# Interface variants of a minibinder against N-acetylmuramoyl-L-alanine amidase

The target was N-acetylmuramoyl-L-alanine amidase.

Target sequence: MKVALVIGHTKTKDKGAFSNQLRQTEFDYNLQVAEALKAINPSMFDIYTHEIQDYYQRQKGMAYKLNQKTYDLVIEMHFNSASVTANGTETLYYFNSKKGKEYAEILSKKISEDFGTKLRGVNGAKALVNKNDRGYWFVYLPKAPAVMLEPFFGSNPAEAEKFKDVSKYARSIYNAILKFK

Starting binder sequence: NAEKLKKRALELIDELANSKDPKEQRRILNEFQKVQSKYVKEGDIEEVHKVIQKQNEALDEVDAAADQ

Modelled complex:
């Protein structure tokens, strides 16, 4: 099993949503989680970051890099942000990807079990179909099954507090990956 | 066969959009999962596109209502 971990947003000018409860941006939080995952199994995970600001070019360049290797799954790591009461776990996938759907459901279900979060979408999985859908290019362009992981709302203090334990979250993702196949 | 699956998917989308009961919504979503899997395989890709767009709109409304 070989998995690529792509940190959502960019290191510098687009670090994603800021969570007041975590006191971190989306990028900084998810980099820590990805590093914790790699520490659990160094040979299973490669970590990627974005640098390009234009969204289509960002995802096109990333897919080119990812396609230089054979991956069983590619995960772009995010967290949601909306109102302070918005909650729940979801994973987004390309509508015509059978493996993307399967992996999205397993990831969301395991995280929901471990953290007591609600499942959004269709049992934690949400299909992306439109070029204008947020995340479409990421789940569409890679040759490997690609998903966007949205485990909680960083804007929700109670939900974000559950995910402060980076090691627990990384272990949850790892244990979900072990359920594939 | 694809036309029956499309019709059923659209019926479930309408049922979900009109449901306010979380227990009923969960039952509808479980049937969604099964019908969607078959329809994506068998349906015309452009029509599948449109149906999944409508599905996502209904899901977003359910999630937005629950988020309040």
């Amino acid at each position: 099993m070989k998995v690529a971990l792509v940190i959502g947003h960019t290191k510098t000018k687009d670090k994603g949503a800021f969570s007041n409860q975590l006191r971190q941006t989306e990028f900084d939080y998810n980099l820590q989680v990805a590093e914790a995952l790699k520490a659990i199994n160094p040979s299973m995970f490669d970590i990627y970051t974005h640098e390009i600001q234009d969204y289509y070019q960002r995802q096109k360049g990333m897919a080119y890099k990812l396609n230089q290797k054979t991956y069983d799954l590619v995960i772009e790591m995010h967290f949601n942000s909306a109102s302070v009461t918005a909650n729940g776990t979801e994973t987004l996938y390309y509508f015509n990807s059978k493996k993307g759907k399967e992996y999205a459901e397993i990831l969301s279900k395991k995280i929901s079990e471990d953290f007591g979060t609600k499942l959004r979408g269709v049992n934690g999985a949400k299909a992306l179909v439109n070029k204008n859908d947020r995340g479409y290019w990421f789940v569409y362009l890679p040759k490997a099954p690609a998903v966007m992981l949205e485990p909680f709302f960083g804007s929700n203090p109670a939900e974000a507090e559950k995910f402060k334990d980076v090691s627990k979250y990384a272990r949850s993702i790892y244990n979900a990956i072990l359920k594939f196949k | 066969n694809a036309e029956k699956l499309k019709k059923r998917a659209l019926e479930l989308i309408d049922e979900l959009a009109n449901s306010k009961d979380p227990k009923e919504q969960r039952r509808i979503l479980n049937e969604f999962q099964k019908v969607q899997s078959k329809y994506v395989k068998e349906g015309d890709i452009e029509e599948v596109h449109k149906v999944i767009q409508k599905q996502n709109e209904a899901l977003d409304e359910v999630d937005a209502a629950a988020d309040q």

All structures came from modelling, and every effect on binding was predicted from those structures rather than measured.

## 1. D60N/D63Q/D67G

The D60N/D63Q/D67G variant was predicted to weaken binding relative to the starting design, the initial baseline. These aspartates on binder helix 3 had formed salt bridges with the target: D60 with K126, D63 with R120, and D67 with K118 and R120. The variant could not be placed reliably, so its contacts were unknown. Removing negative charge opposite a basic surface was a plausible cause.

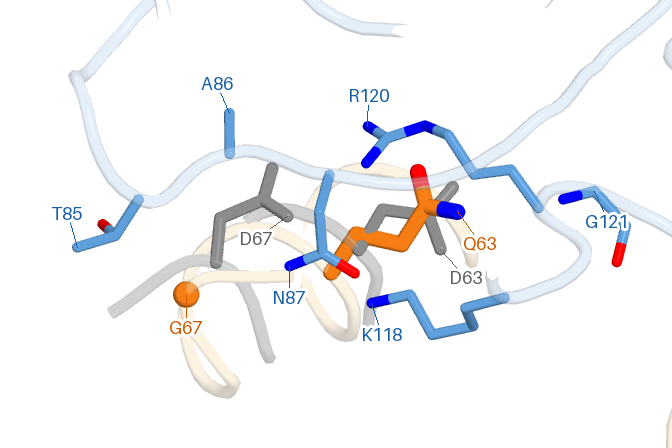
D63Q and D67G overlaid on the baseline pose near target T85, K118 and R120, with old side chains gray, new ones orange and target residues blue. In every panel, a dashed line is a polar contact in that particular model; the discussion ignores those that don't recur across predictions.

## 2. Q36K/D63T

Q36K/D63T was expected to be a weaker binder than the starting design. Q36, on binder helix 2, had hydrogen-bonded to target Y93, while binder D63 had paired with target R120. Disrupting either could have mattered, but the modelled pose was too uncertain to tell.

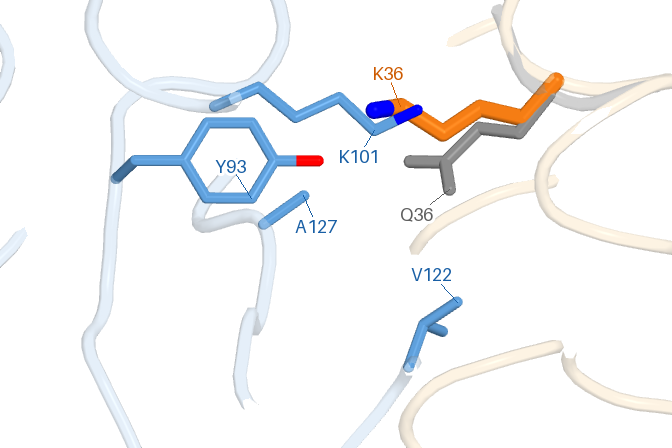
Q36K superimposed on the baseline pose beside target Y93 and K101.

## 3. F32Y

The single swap F32Y, on helix 2, was predicted to strengthen binding greatly and gave a new baseline. Phenylalanine had made no consistent target contact, whereas tyrosine rested against target V122. The backbone of binder D67 gained a hydrogen bond to target S83, although binder Q33, Q36 and V40 lost interactions with target K101, Y93 and N96, respectively. The added hydroxyl showed no hydrogen bond to the target, so it may have helped by repositioning the ring.

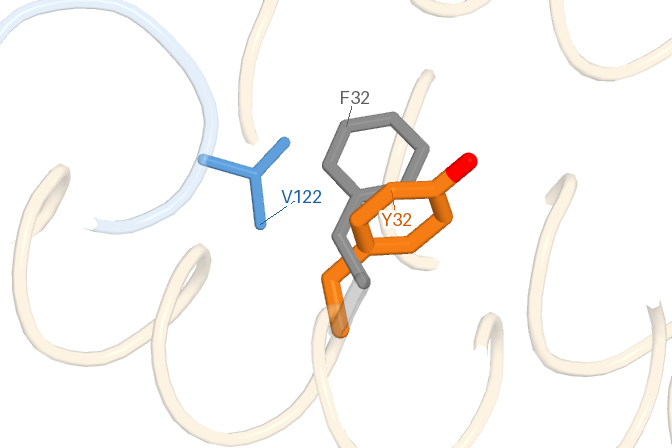
F32Y next to target V122.

## 4. Q33S/Q36E/K41D

Made on the F32Y baseline, Q33S/Q36E/K41D was predicted to impair binding severely. Binder Q33 had hydrogen-bonded to target E105 and lain against V122, binder Q36 had only grazed target Y93 and K101, and binder K41 had sat against the like-charged target K98. Acidic residues near those lysines might have seemed attractive, yet no dependable pose emerged, and the old contacts did not explain the size of the loss.

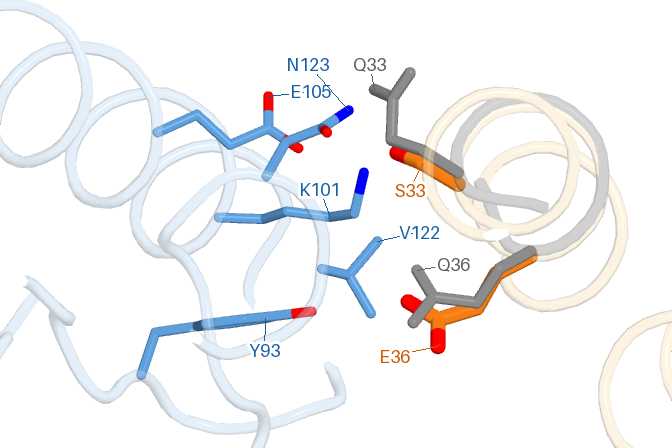
Q33S and Q36E mapped onto the baseline pose among target Y93, K101, E105 and V122.

## 5. I52Y/Q68Y

I52Y/Q68Y was expected to be a much weaker binder. I52, on binder helix 3, had packed against target V129, while the binder's terminal Q68 had scarcely reached target T85. The variant's placement was uncertain. Crowding by an aromatic ring at position 52 was a reasonable inference, though the swaps were not separated.

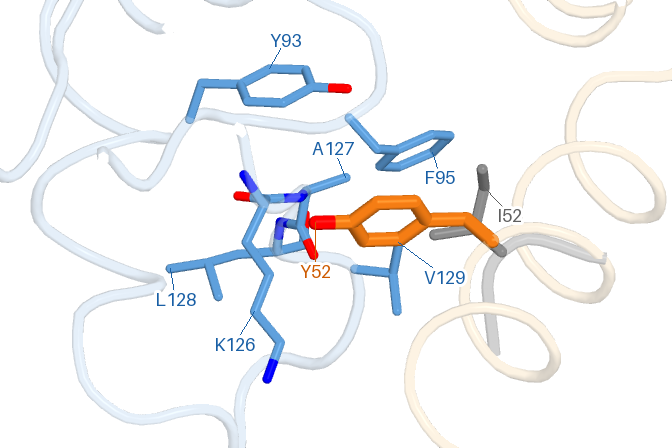
I52Y overlaid on the baseline pose near target Y93, F95 and V129.

## 6. Q33S/H49K/Q53M

Q33S/H49K/Q53M was predicted to improve binding greatly, and all three swaps were carried forward. Binder S33 gave up glutamine's contact with target V122, kept a hydrogen bond to E105 and added hydrogen bonding to K101. On helix 3, K49 stayed against target F95 and V129 without histidine's bond to the V129 backbone, and M53 settled onto V129, which glutamine had only brushed. Binder Q36 and V40 also regained their contacts with target Y93 and N96.

A small hydroxyl facing charged residues and a flexible nonpolar chain facing valine both made chemical sense, but neither was tested alone. Q33S had also been part of variant 4, showing how little a combined result revealed about any one swap.

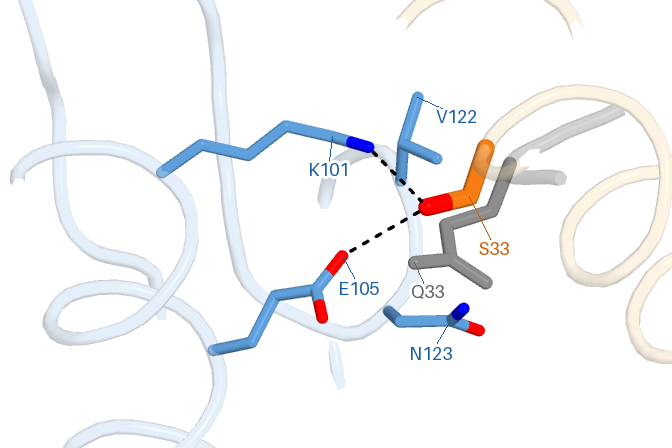
Q33S with target K101, E105, V122 and N123.

## 7. R26K/L59S

R26K/L59S was expected to be a stronger binder and became the baseline. Position 26, on helix 2, had no persistent target contact as either residue, and position 59, on helix 3, lay against target G121 before and after. Nearby, binder D63 exchanged its salt bridge with target R120 for backbone-mediated hydrogen bonds with K118 and G121. The smaller serine may have let the helix fit this target loop more closely, although a contribution from R26K could not be excluded.

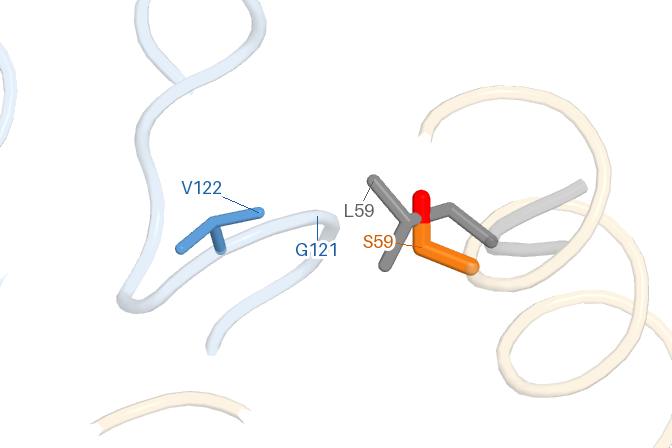
L59S beside target G121 and V122.

## 8. V40I

V40I was predicted to leave binding about the same and was not kept. On helix 2, valine had touched target N96, while the longer isoleucine met the neighbouring F95 instead. The swap appeared to trade one packing contact for another of similar value.

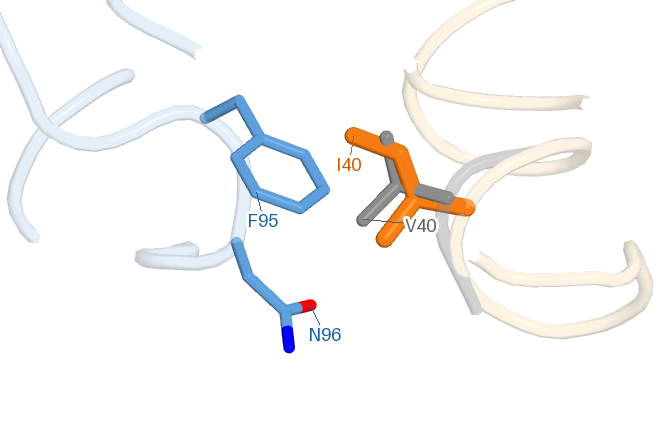
V40I with target F95 and N96.

## 9. K49V

Predicted binding was essentially unchanged by K49V, so the baseline retained lysine. Both side chains packed against target F95 and V129. This suggested that position 49 mainly supplied nonpolar surface, which either valine or the hydrocarbon stem of lysine could provide.

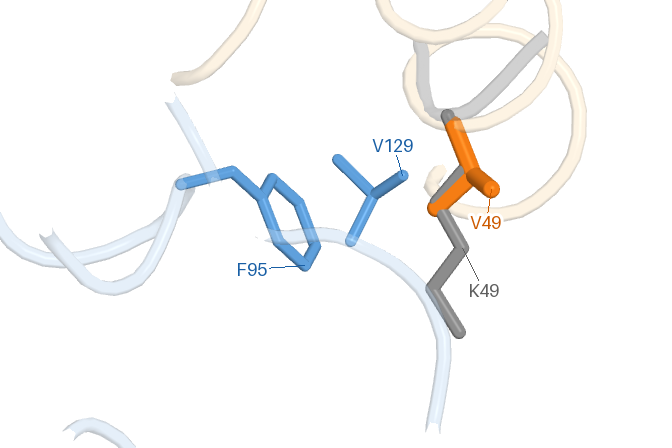
K49V facing target F95 and V129.

## 10. L29K/S59A

L29K/S59A was expected to bind about as well as the baseline and was not adopted. On binder helix 2, K29 preserved leucine's contact with target V122 and added a hydrogen bond to the G121 backbone. Binder A59 lay against target G121 as serine had, suggesting that the hydroxyl was dispensable, unless the two swaps offset each other.

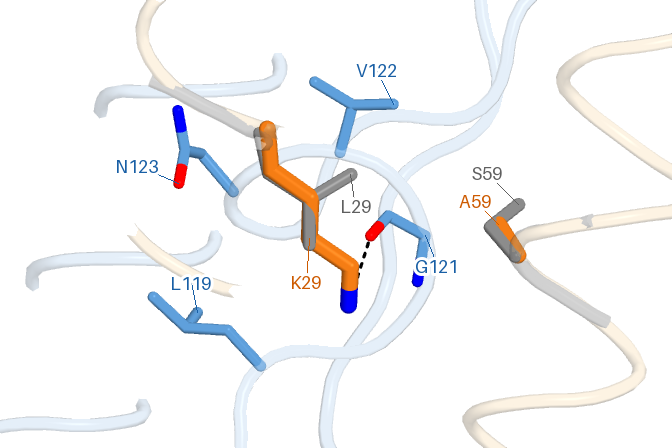
L29K and S59A around target G121 and V122.

## 11. S37E/M53H

S37E/M53H made little difference to predicted binding, and the baseline stood. Binder E37 replaced serine's hydrogen bond to target K101 with salt bridges to K98 and K101, while binder H53 lost most of methionine's contact with target V129. Better charge pairing may have balanced poorer packing, or both effects may have been small.

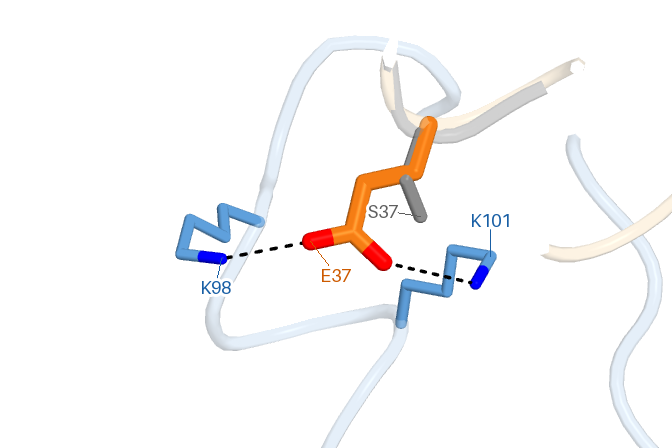
S37E near target K98 and K101.

## 12. N30S/I45P

N30S/I45P was predicted neither to improve nor to impair binding appreciably, and was set aside. The shorter S30 lost the binder's hydrogen bond to target N123, and P45, on helix 3, only skimmed target F95, where isoleucine had packed. Neither original contact therefore seemed essential.

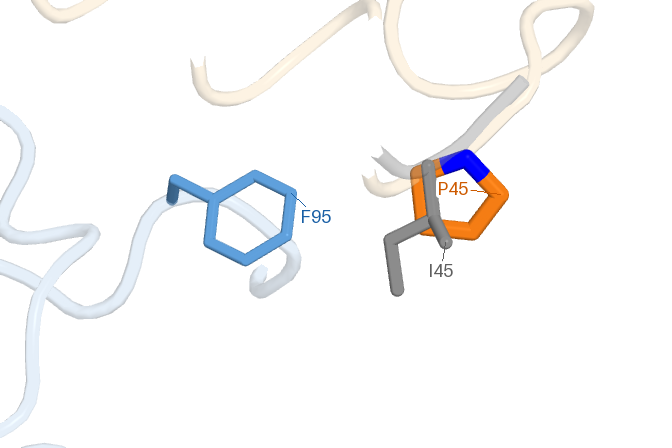
I45P beside target F95.

## 13. Q55Y/N56D/D67E

Q55Y/N56D/D67E, all on helix 3, was predicted to weaken binding sharply. Binder Y55 still touched target V122, and binder E67 kept the salt bridges to target K118 and R120. Binder D56, however, lost asparagine's packing against target K126 and its hydrogen bond to the A127 backbone. Binder D60 also lost its pairing with K126, while binder D63 gained salt bridges. Aspartate lacks asparagine's side-chain hydrogen-bond donor, which may have loosened the hold on this target strand, although N56D was not tested alone.

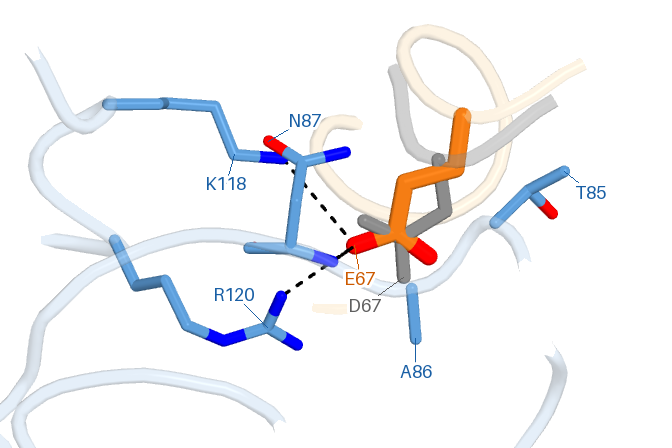
D67E among target T85, A86, N87, K118 and R120.

## 14. K49I/D63Y/D67W

K49I/D63Y/D67W was expected to be a far weaker binder. Binder I49 maintained contact with target F95 and V129, and binder Y63 hydrogen-bonded to the target backbone from L119 to G121. Binder W67 lay against target A86 and R120 but lost aspartate's salt bridges to K118 and R120 and the hydrogen bonds to T85 and N87. Aromatic bulk apparently could not replace that polar network.

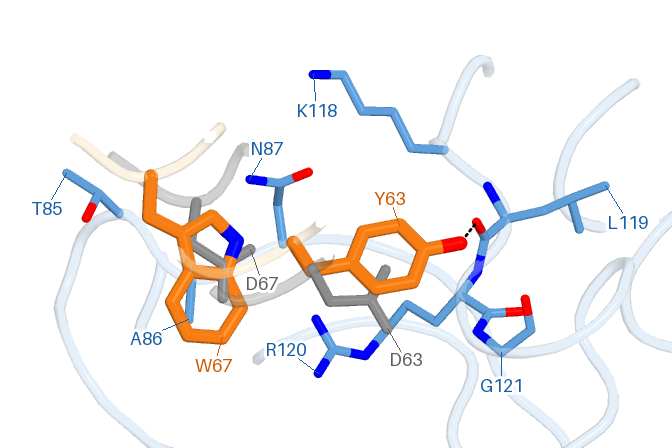
D67W and D63Y with target A86, K118, L119, R120 and G121.

## 15. S37T/I52T/D67E

The swaps S37T/I52T/D67E were predicted to impair binding. Binder T37 kept the hydrogen bond to target K101, but the smaller, more polar T52 retained only target V129 and lost F95. Binder E67 preserved the salt bridges while losing the hydrogen bonds to target T85 and N87, and binder Q36 lost its bond to target Y93. Reduced hydrophobic packing and an overlong acidic side chain were both possible causes.

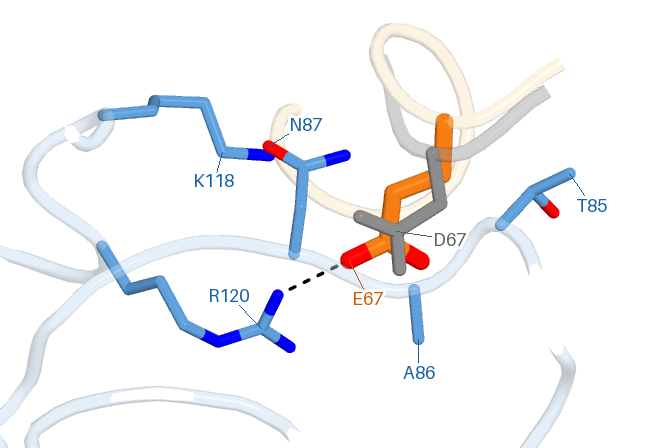
D67E shown with target T85, N87, K118 and R120.

## 16. N30R/A66D

N30R/A66D was expected to be comparable to the baseline as a binder and was not carried forward. Binder R30 lost the hydrogen bond to target N123. Near the end of helix 3, D66 kept alanine's contact with target K118 and added a salt bridge to it. The extra charge may have offered little because binder D67 already engaged that lysine.

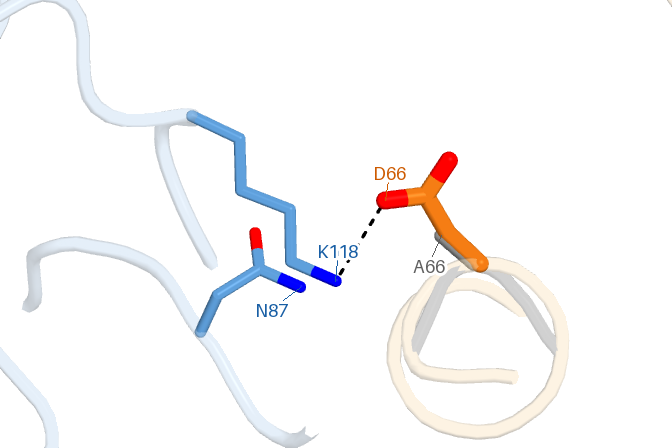
A66D near target N87 and K118.

## 17. S33Y/I52V/D67Y

S33Y/I52V/D67Y was predicted to weaken binding by a wide margin. Binder Y33 spread across target K101, E105, V122 and N123, but the shorter V52 no longer reached target F95. Binder Y67 merely rested on target N87, without aspartate's salt bridges or hydrogen bonds. The losses at positions 52 and 67 probably outweighed any benefit at position 33.

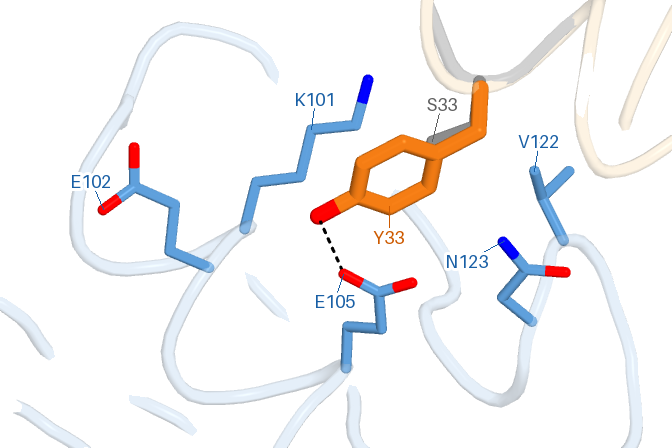
S33Y among target K101, E105, V122 and N123.

## 18. N30I/N56G

N30I/N56G was expected to be a much weaker binder. Binder N30 had hydrogen-bonded to target N123, and binder N56 had packed against target K126 while bonding to the A127 backbone. No trustworthy pose was obtained for the variant. Because variants 12 and 16 had tolerated changes at position 30, the likelier cause was G56, which removed the side chain and may have destabilized helix 3.

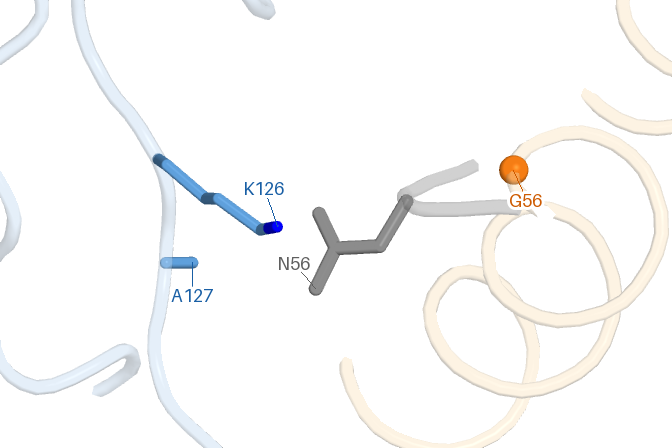
N56G superimposed on the baseline pose beside target K126 and A127.

## Final design and target preferences

The best design was variant 7, which carried R26K/F32Y/Q33S/H49K/Q53M/L59S and was expected to be a far stronger binder than the starting design. Its interface was modelled with confidence.

Final binder sequence: NAEKLKKRALELIDELANSKDPKEQKRILNEYSKVQSKYVKEGDIEEVKKVIMKQNEASDEVDAAADQ

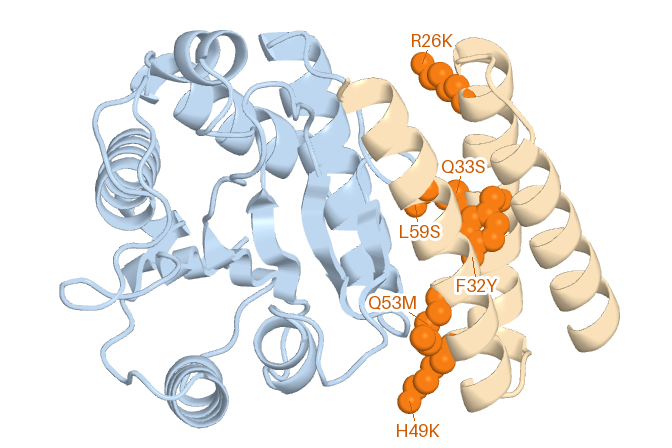
The final complex, with the target pale blue, the binder pale orange and side chains that differ from the start as orange spheres.

On binder helix 3, the predictions favored aspartate at position 67, where it joined target K118 and R120 to the T85–N87 loop. They also favored isoleucine at 52, against target F95 and V129, and asparagine at 56, along target K126 and A127. Every variant that altered one of these positions fared worse, though always with other swaps present. The preferred helix also had D60 paired with target K126, a small residue at 59 over target G121, D63 along the same target loop, and nonpolar surface at 49 and 53 against target V129.

On helix 2, tyrosine at 32 against target V122 was the only gain traced to a single swap. Serine at 33, facing target K101 and E105, and glutamine at 36, facing target Y93, were supported only by combined variants. Positions 29, 30, 37, 40, 45, 49 and 66 each tolerated an alternative, and added salt bridges did not guarantee better predicted binding. Overall, the predictions argued against stripping the acidic residues from helix 3, placing glutamate or an aromatic ring at 67, enlarging or shrinking I52, introducing charge at 36, and giving up the amide at 56.